# Mutating a nanobody against a Clostridium TipAS domain protein

The nanobody covered a largely helical surface of its target, a TipAS antibiotic-recognition domain-containing protein from Clostridium. This surface combined aromatic and aliphatic side chains with several charged ones, and it took in the target's N-terminal segment. All structures and binding outcomes described here were predicted by computation, and none was measured in an assay.

Target sequence: MCPLLYTNTNNKEKWGDINQETSEIFKGFAELRNSDPGSEEVQELVRRWQKYITDNFYTCTNEILSGLGLMYVEDERFKENLDKNGEGTAKLMAEAIKIYCSK

Starting nanobody sequence: QVQLVESGGGLVQPGGSLRLSCAASGFNVVDIMMGWYRQAPGKQRELVARFSPIFGTEYADSVKGRFTISGDNAKNTVYLQMNSLKPEDTAVYYCNAIALRLGRRPYTADYWGQGTQVTVSS

Predicted complex (target, then binder):
């Protein structure tokens, strides 16, 4: 069961600003937005994203991650934010996540 | 069922402080964003502060440096610390959560509290 507020058990304050790791991940997806979603480079970005969420928010299972990928393109609030890094960023993330979670 | 209950509103003088709380409860949902919105009479509801993995911590320009969103791991509660309050901060403040519902077809659902009144008298 996941609570409404995920907490980091290591006592780190997690309500601060978005960190450098997420910026690097989103920038990475944006730079590769015309690349093969299944490529090693893109799939590594998905792994880093899953790990970031798991380490700092909640255990991000492949089931949860798959749902997030759909949301990133279906919910405009999330799509617009991601696409500030470059148009097509959210689309690549969604496609790459689908491949990542289908193994 | 997810429920959000706000508290901590009230009447305060300009320059004062209030701390709003939002207690959350629910079943088998993944909380993907938590936030505070406000609505003054005759105005549209506007974002005050929100937090998620995608957005990080975001504040409306009008409250930056004065308001802080935070959470308490043990109480499943999110807070809004409001300092240096101004008459223009007068509004009903609402807690919001966006939850990812899992299952055969995942979807998102928005949840809102009933609101708590904050009044800053000049």

Residues are numbered sequentially along each chain, without an antibody numbering scheme, and CDR1 to CDR3 are the binder's variable loops. Each round mutated the baseline, meaning the best design so far, and was compared with it.

## Round 1: Asn28Thr and Phe51Ile

Asn28 in CDR1 grazed target Met1, while Phe51 in CDR2 rested against target Trp15 and Phe57. The pair left predicted stability about the same and was not kept. Thr28 had no steady contact, and Ile51 met target Trp15 and Gly16, suggesting that an aliphatic side chain could also cover the tryptophan.

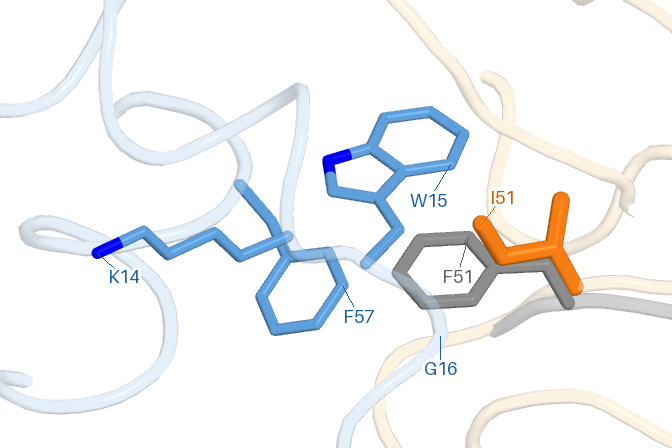
Phe51Ile beside target Trp15, Gly16 and Phe57, with the old side chain gray, the new one orange and target residues blue. Dashes in these pictures mark polar contacts in a single prediction; a bond that most other predictions lack is treated as absent in the text.

## Round 2: Pro106Val

Pro106 in CDR3 lay against target Gly67 and Leu70. Valine was predicted neither to stabilize nor to destabilize the complex, so the baseline stood. It touched the same residues, implying that the proline ring was dispensable.

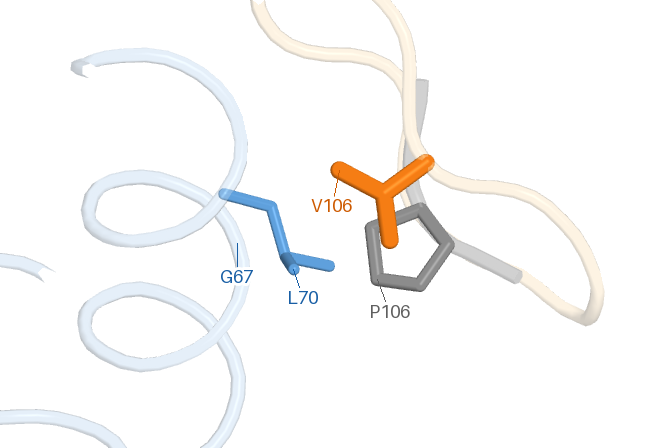
Pro106Val beside target Gly67 and Leu70.

## Round 3: Thr57Ser

Thr57 in CDR2 lightly touched target Trp15 and Gly16. Predicted stability hardly moved with serine, and threonine stayed. Ser57 formed a backbone-to-backbone hydrogen bond with target Gly16, and binder Arg105 gained a salt bridge to target Glu74, with no evident net benefit.

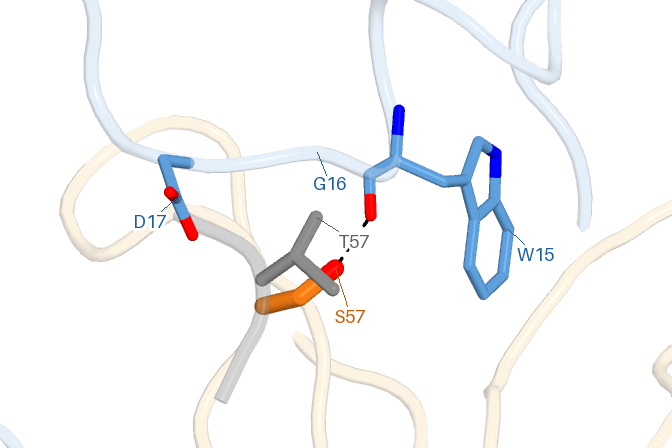
Thr57Ser near target Trp15, Gly16 and Asp17.

## Round 4: Thr57Ile and Ile98Val

Binder Thr57 skimmed target Trp15 and Gly16, and Ile98 in CDR3 packed against target Arg77 and Phe78. Together the mutations were predicted to stabilize the complex, and both entered the baseline. Ile57 settled on target Thr9 and Trp15, whereas Val98 only brushed target Arg77. Binder Ile32 gained target Leu68, and binder Phe51 lost target Phe57. Better nonpolar cover of the tryptophan was a plausible cause, although neither mutation was tested alone.

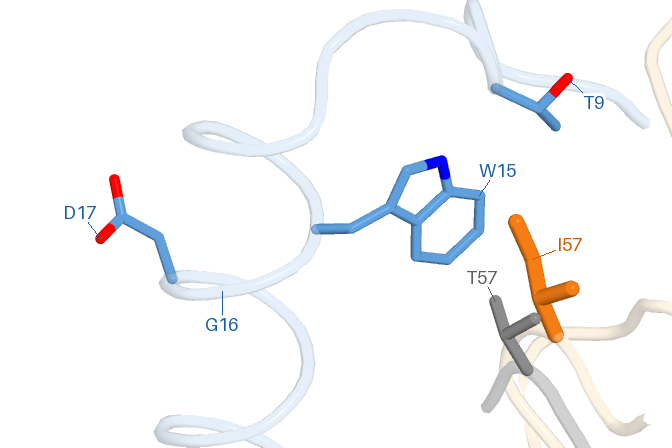
Thr57Ile near target Thr9, Trp15 and Gly16.

## Round 5: Thr108Val

Thr108 in CDR3 contacted target Met71 and hydrogen-bonded to target Asp75. The prediction for valine was essentially unchanged, and it was not adopted. Val108 kept the methionine contact without the hydrogen bond, so the hydroxyl probably contributed little overall.

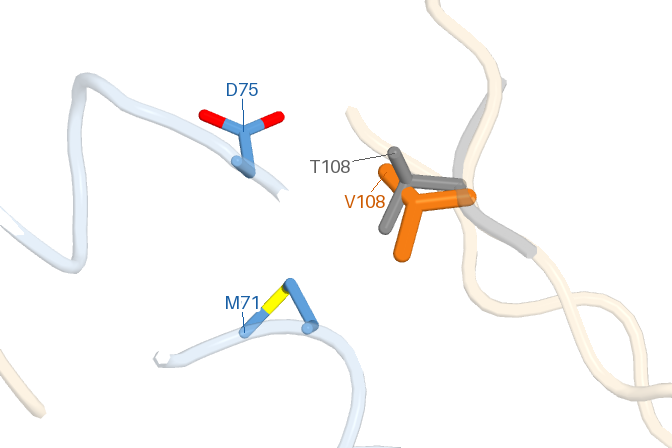
Thr108Val beside target Met71 and Asp75.

## Round 6: Pro53Ile and Ile54Val

In CDR2, Pro53 touched target Trp49, Ile53 and Phe57, and its backbone hydrogen-bonded to target Tyr52. Binder Ile54 sat among target Phe26, Trp49, Tyr72, Phe78, Asn81 and Leu82. The pair was predicted to stabilize the complex and was carried forward.

The pose shifted, placing binder Ile53 against target Trp49 and Phe57, and Val54 against target Phe26, Tyr72, Phe78 and Leu82. Binder Asp31, Phe51 and Val98 picked up target Leu4, Phe57 and Arg77, respectively, while Ile32 lost target Leu68. The loop may have seated better in this aromatic cluster, but the effects of the two mutations could not be separated.

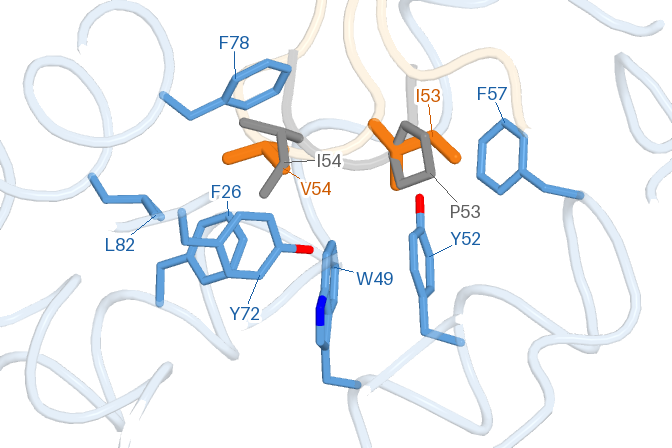
Pro53Ile and Ile54Val among target Phe26, Trp49, Phe57, Tyr72 and Phe78.

## Round 7: Phe55Gly

Phe55 in CDR2 leaned on target Phe78 and Asn81. Removing its side chain was predicted to stabilize the complex, and glycine joined the baseline. Gly55 scarcely reached target Asn81, but binder Glu58 gained a salt bridge with target Lys84. Framework Asn73 lost a hydrogen bond to the backbone of target Tyr6. Reduced crowding, or backbone angles that favor glycine, may have outweighed the lost packing.

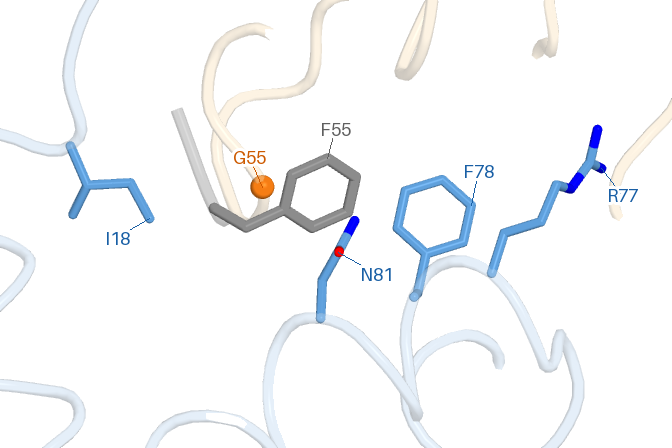
Phe55Gly near target Phe78 and Asn81.

## Round 8: Asp31Asn

Asp31 in CDR1 rested on target Leu4. The neutral amide made no clear difference to predicted stability and was set aside. Asn31 only grazed target Pro3, Leu4 and Leu5, while binder Asn73 recovered its hydrogen bond to target Tyr6. The negative charge appeared unnecessary in this baseline.

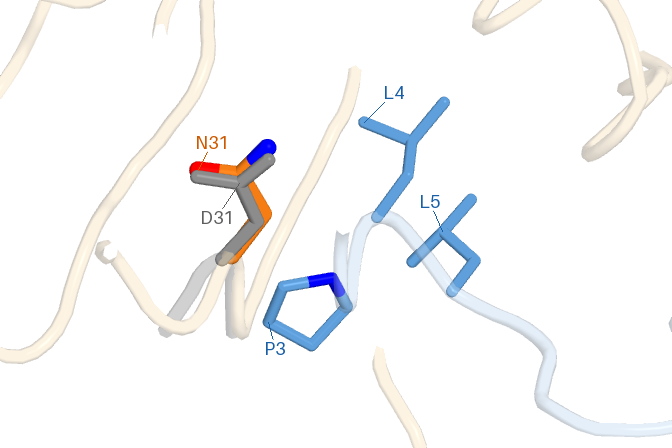
Asp31Asn beside target Pro3, Leu4 and Leu5.

## Round 9: Val54Ile and Gly55Ile

Binder Val54 occupied the target's aromatic cluster, and Gly55 just reached target Asn81. Enlarging both was predicted to destabilize the complex, so neither mutation was kept. Ile54 had the same partners as valine and Ile55 packed against target Asn81, but the bridge from binder Glu58 to target Lys84 disappeared. The result suggested that this turn accommodated extra bulk poorly.

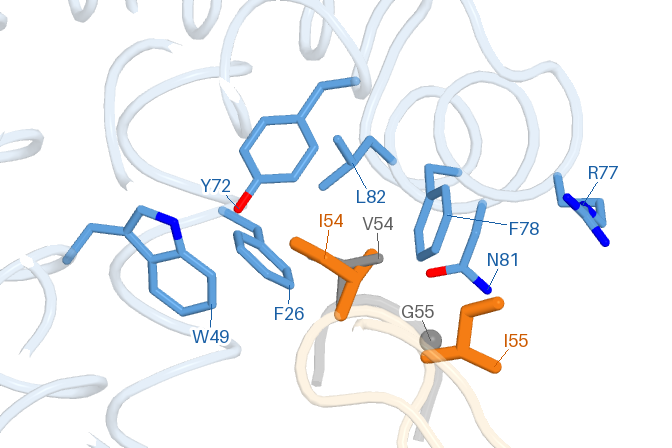
Val54Ile and Gly55Ile among target Phe26, Trp49, Phe78 and Asn81.

## Round 10: Met33Leu and Pro106Arg

Met33 in CDR1 lay on target Arg77 and Phe78, and Pro106 in CDR3 on target Gly67 and Leu70. Destabilization was predicted, and the pair was dropped. Leu33 retained only target Phe78, while Arg106 made glancing contact with target Ser66, Gly67, Leu70 and Glu74. Poorer packing at either site could have been responsible.

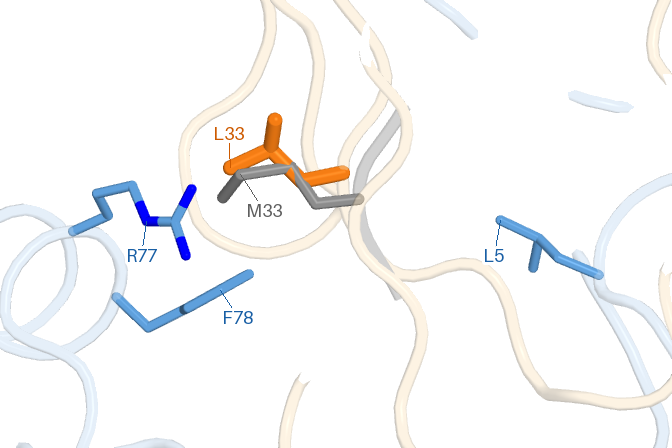
Met33Leu near target Leu5, Arg77 and Phe78.

## Round 11: Arg50His

Arg50 in CDR2 made marginal contact with target Arg77. With histidine the complex was predicted to be about as stable, leaving the baseline in place. His50 had no persistent target contact, and presumably there had been little to lose.

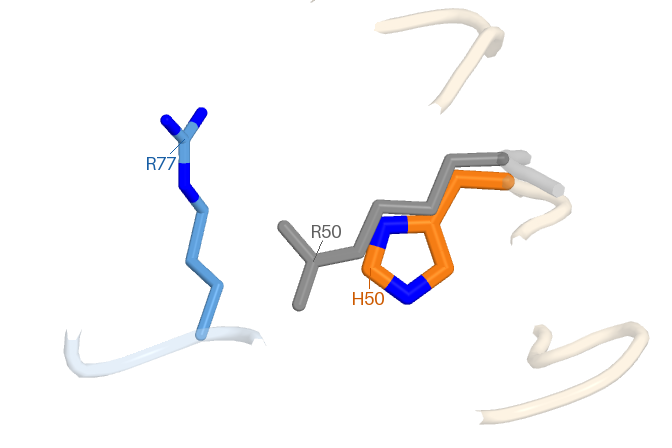
Arg50His near target Arg77.

## Round 12: Val29Gly

Val29 in CDR1 brushed target Cys2. Glycine was predicted to stabilize the complex and was retained. Gly29 itself only skimmed target Met1 and Pro3, but binder Phe27, Arg50 and Tyr107 gained packing against target Cys2, Arg77 and Leu70, respectively. Binder Leu102 lost target Ile64, and Pro106 lost target Gly67 and Leu70. The benefit was probably indirect, with a more flexible CDR1 letting the interface resettle.

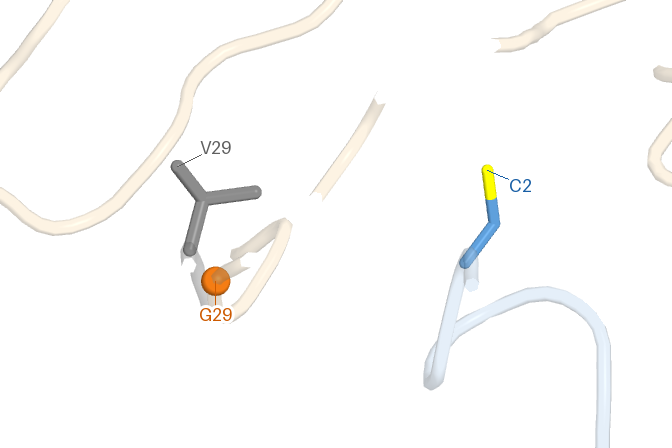
Val29Gly beside target Cys2.

## Round 13: Arg50Asp

Binder Arg50 now lay against target Arg77. Reversing its charge was predicted to destabilize the complex, and arginine remained. Despite being opposite in charge to the target arginine, Asp50 found no steady partner, perhaps because it was too short. Some packing appeared elsewhere, but binder Glu58 lost its hydrogen bond to target Asn81, Val98 lost target Arg77, and Leu100 lost target Met71.

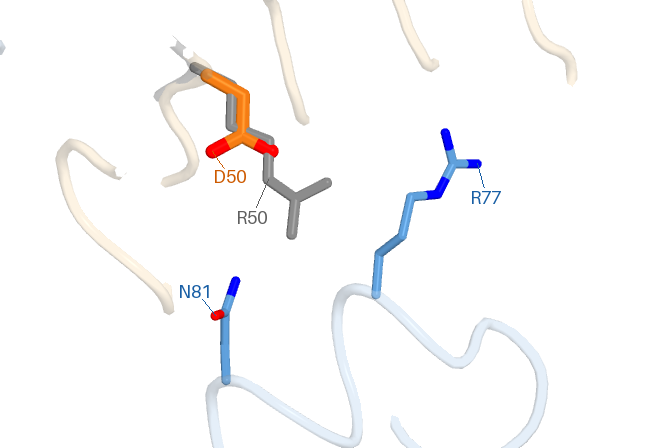
Arg50Asp near target Arg77 and Asn81.

## Round 14: Asp31Phe and Leu100Tyr

Binder Asp31 contacted target Cys2, Pro3 and Leu4, hydrogen-bonding to the Leu4 backbone. Leu100 in CDR3 covered target Gly67, Leu68 and Met71. The aromatic replacements were predicted to destabilize the complex greatly and were discarded.

Phe31 kept only the packing against target Leu4. Tyr100 hydrogen-bonded to the backbone of target Ile64 and Leu68 but gave up Met71. Binder Met34 and Phe51 also lost target Leu5 and Phe57, respectively. Either ring may have been too bulky for its site.

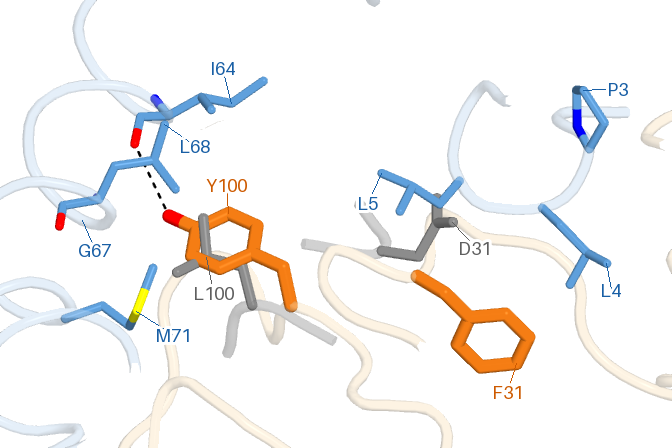
Asp31Phe and Leu100Tyr with target Leu4, Ile64, Gly67, Leu68 and Met71.

## Round 15: Phe51Tyr and Val54Leu

Binder Phe51 touched target Leu4, Trp15 and Phe57, while Val54 sat in the aromatic cluster. This combination was predicted to destabilize the complex and went no further. Tyr51 contacted target Tyr6 and Trp15, and Leu54 kept valine's partners. Among other shifts, binder Arg105 lost its bridge to target Glu74. A hydroxyl in nonpolar surroundings or the larger leucine might have disturbed the fit.

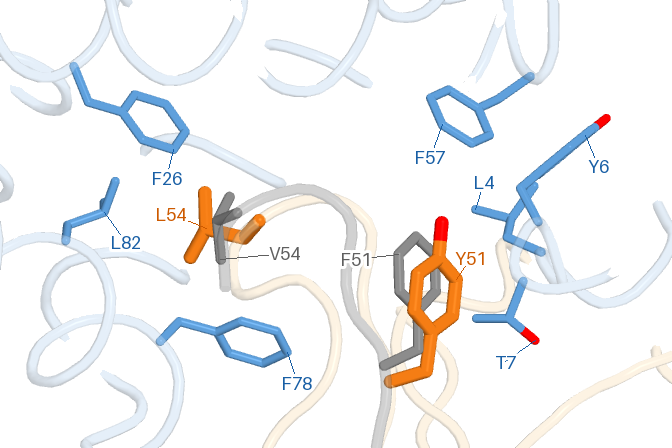
Phe51Tyr and Val54Leu with target Leu4, Tyr6, Phe26, Phe57 and Phe78.

## Round 16: Ile32Arg and Ser52Asp

Ile32 in CDR1 packed against target Met71 and Phe78, and Ser52 in CDR2 grazed target Phe78 and Asn81. Severe destabilization was predicted, and the baseline held. The binder could not be placed reliably, so its new contacts were unknown. Burying charge near the target phenylalanine was a likely penalty, though neither mutation could be singled out.

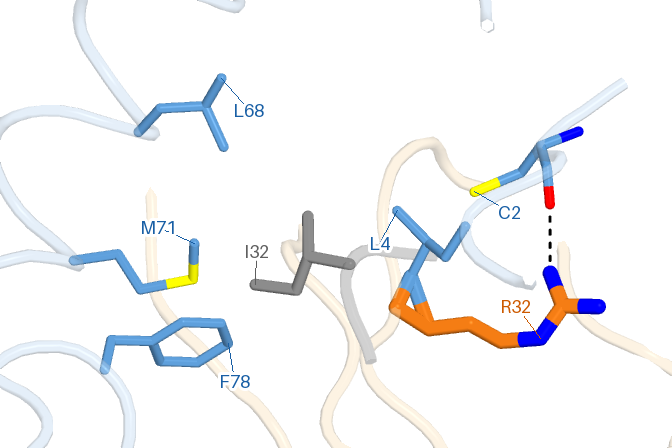
Ile32Arg with target Leu68, Met71 and Phe78.

## Round 17: Phe27Met and Thr108Lys

Phe27 in CDR1 touched target Cys2 and shared a backbone hydrogen bond with target Met1. Binder Thr108 contacted target Met71 and hydrogen-bonded to target Asp75. The mutations were predicted to destabilize the complex and were rejected.

Met27 preserved its predecessor's contacts. Lys108 formed a salt bridge with target Asp75 but came close to the like-charged target Arg77, as did binder Arg50. Binder Arg105 also lost its bridge to target Glu74. Repulsion and that loss may have outweighed the new ion pair.

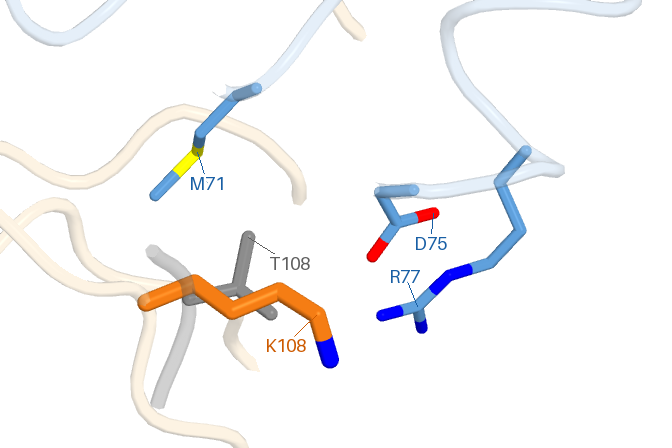
Thr108Lys near target Met71, Asp75 and Arg77.

## Round 18: Phe27Leu and Asp110Glu

Binder Phe27 engaged target Met1 and Cys2, and Asp110 in CDR3 formed a salt bridge with target Arg77. A less stable complex was predicted, so both original residues stayed. Glu110 preserved the bridge, but Leu27 had no steady contact. Binder Ile32, Arg105 and Tyr107 lost contacts while Leu102 and Pro106 gained some. Release of the target's N-terminus was one possible cause.

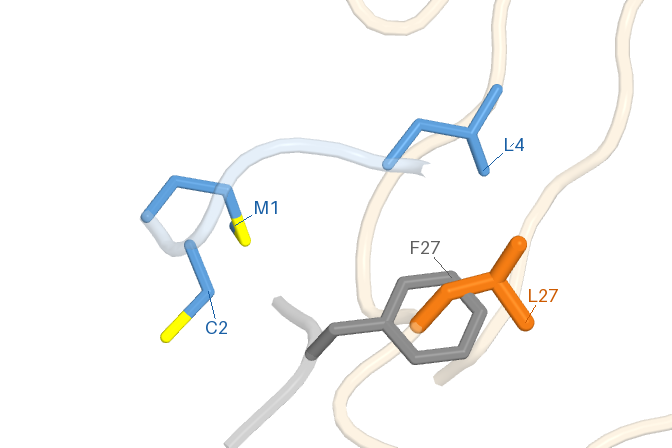
Phe27Leu near target Met1, Cys2 and Leu4.

## Round 19: Val30Ile

Val30 in CDR1 sat against target Tyr58 and Ile64. Isoleucine had no appreciable effect on predicted stability and was not taken up. It met the same residues, so the added carbon seemed tolerated but unproductive.

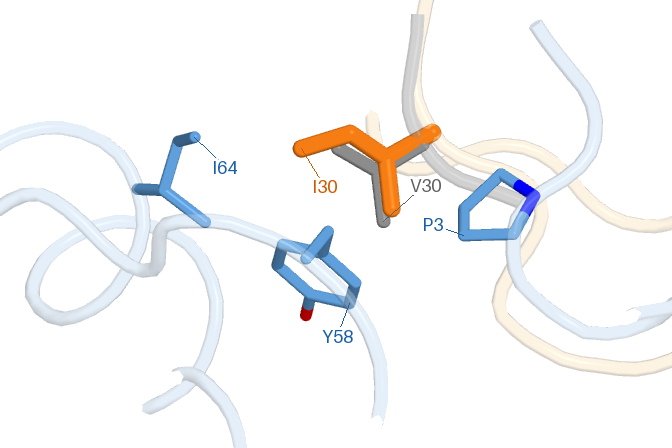
Val30Ile beside target Pro3, Tyr58 and Ile64.

## The final design and what the target favored

The best design came from round 12 and carried Val29Gly, Pro53Ile, Ile54Val, Phe55Gly, Thr57Ile and Ile98Val. It was predicted to form a far more stable complex than the starting nanobody, and its interface was modelled with confidence.

Final nanobody sequence: QVQLVESGGGLVQPGGSLRLSCAASGFNGVDIMMGWYRQAPGKQRELVARFSIVGGIEYADSVKGRFTISGDNAKNTVYLQMNSLKPEDTAVYYCNAVALRLGRRPYTADYWGQGTQVTVSS

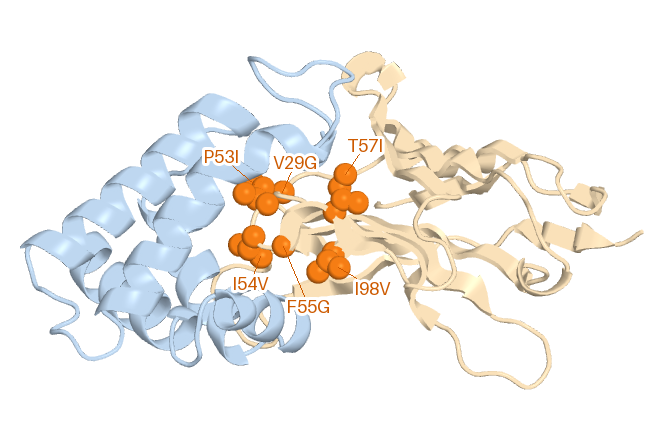
The whole final complex, with the target pale blue, the binder pale orange and side chains that differ from the start as orange spheres.

The predictions favored a nonpolar center built from modestly sized side chains. Binder Val54 sat among target Phe26, Trp49, Tyr72, Phe78 and Leu82, with binder Ile53 alongside. Binder Phe51 and Ile57 covered target Trp15, while binder Ile32, Met33 and Leu100 covered the patch around target Leu68, Met71 and Phe78. Glycines at binder positions 29 and 55 gave the only gains traceable to single mutations, although neither made much contact itself.

Around that center, the favored design held the target's N-terminus through binder Phe27 and Asp31. It also paired binder Glu58, Arg105 and Asp110 with the oppositely charged target Lys84, Glu74 and Arg77, respectively. Conservative changes at binder positions 30, 31 and 108 were tolerated, as was valine at 106.

The predictions argued against aspartate at binder position 50. On the evidence of paired mutations only, they also disfavored added bulk at 54 and 55, replacement of Phe27 and, most strongly, charges at 32 and 52 or aromatic rings at 31 and 100. A new hydrogen bond or salt bridge did not by itself ensure a more stable predicted complex.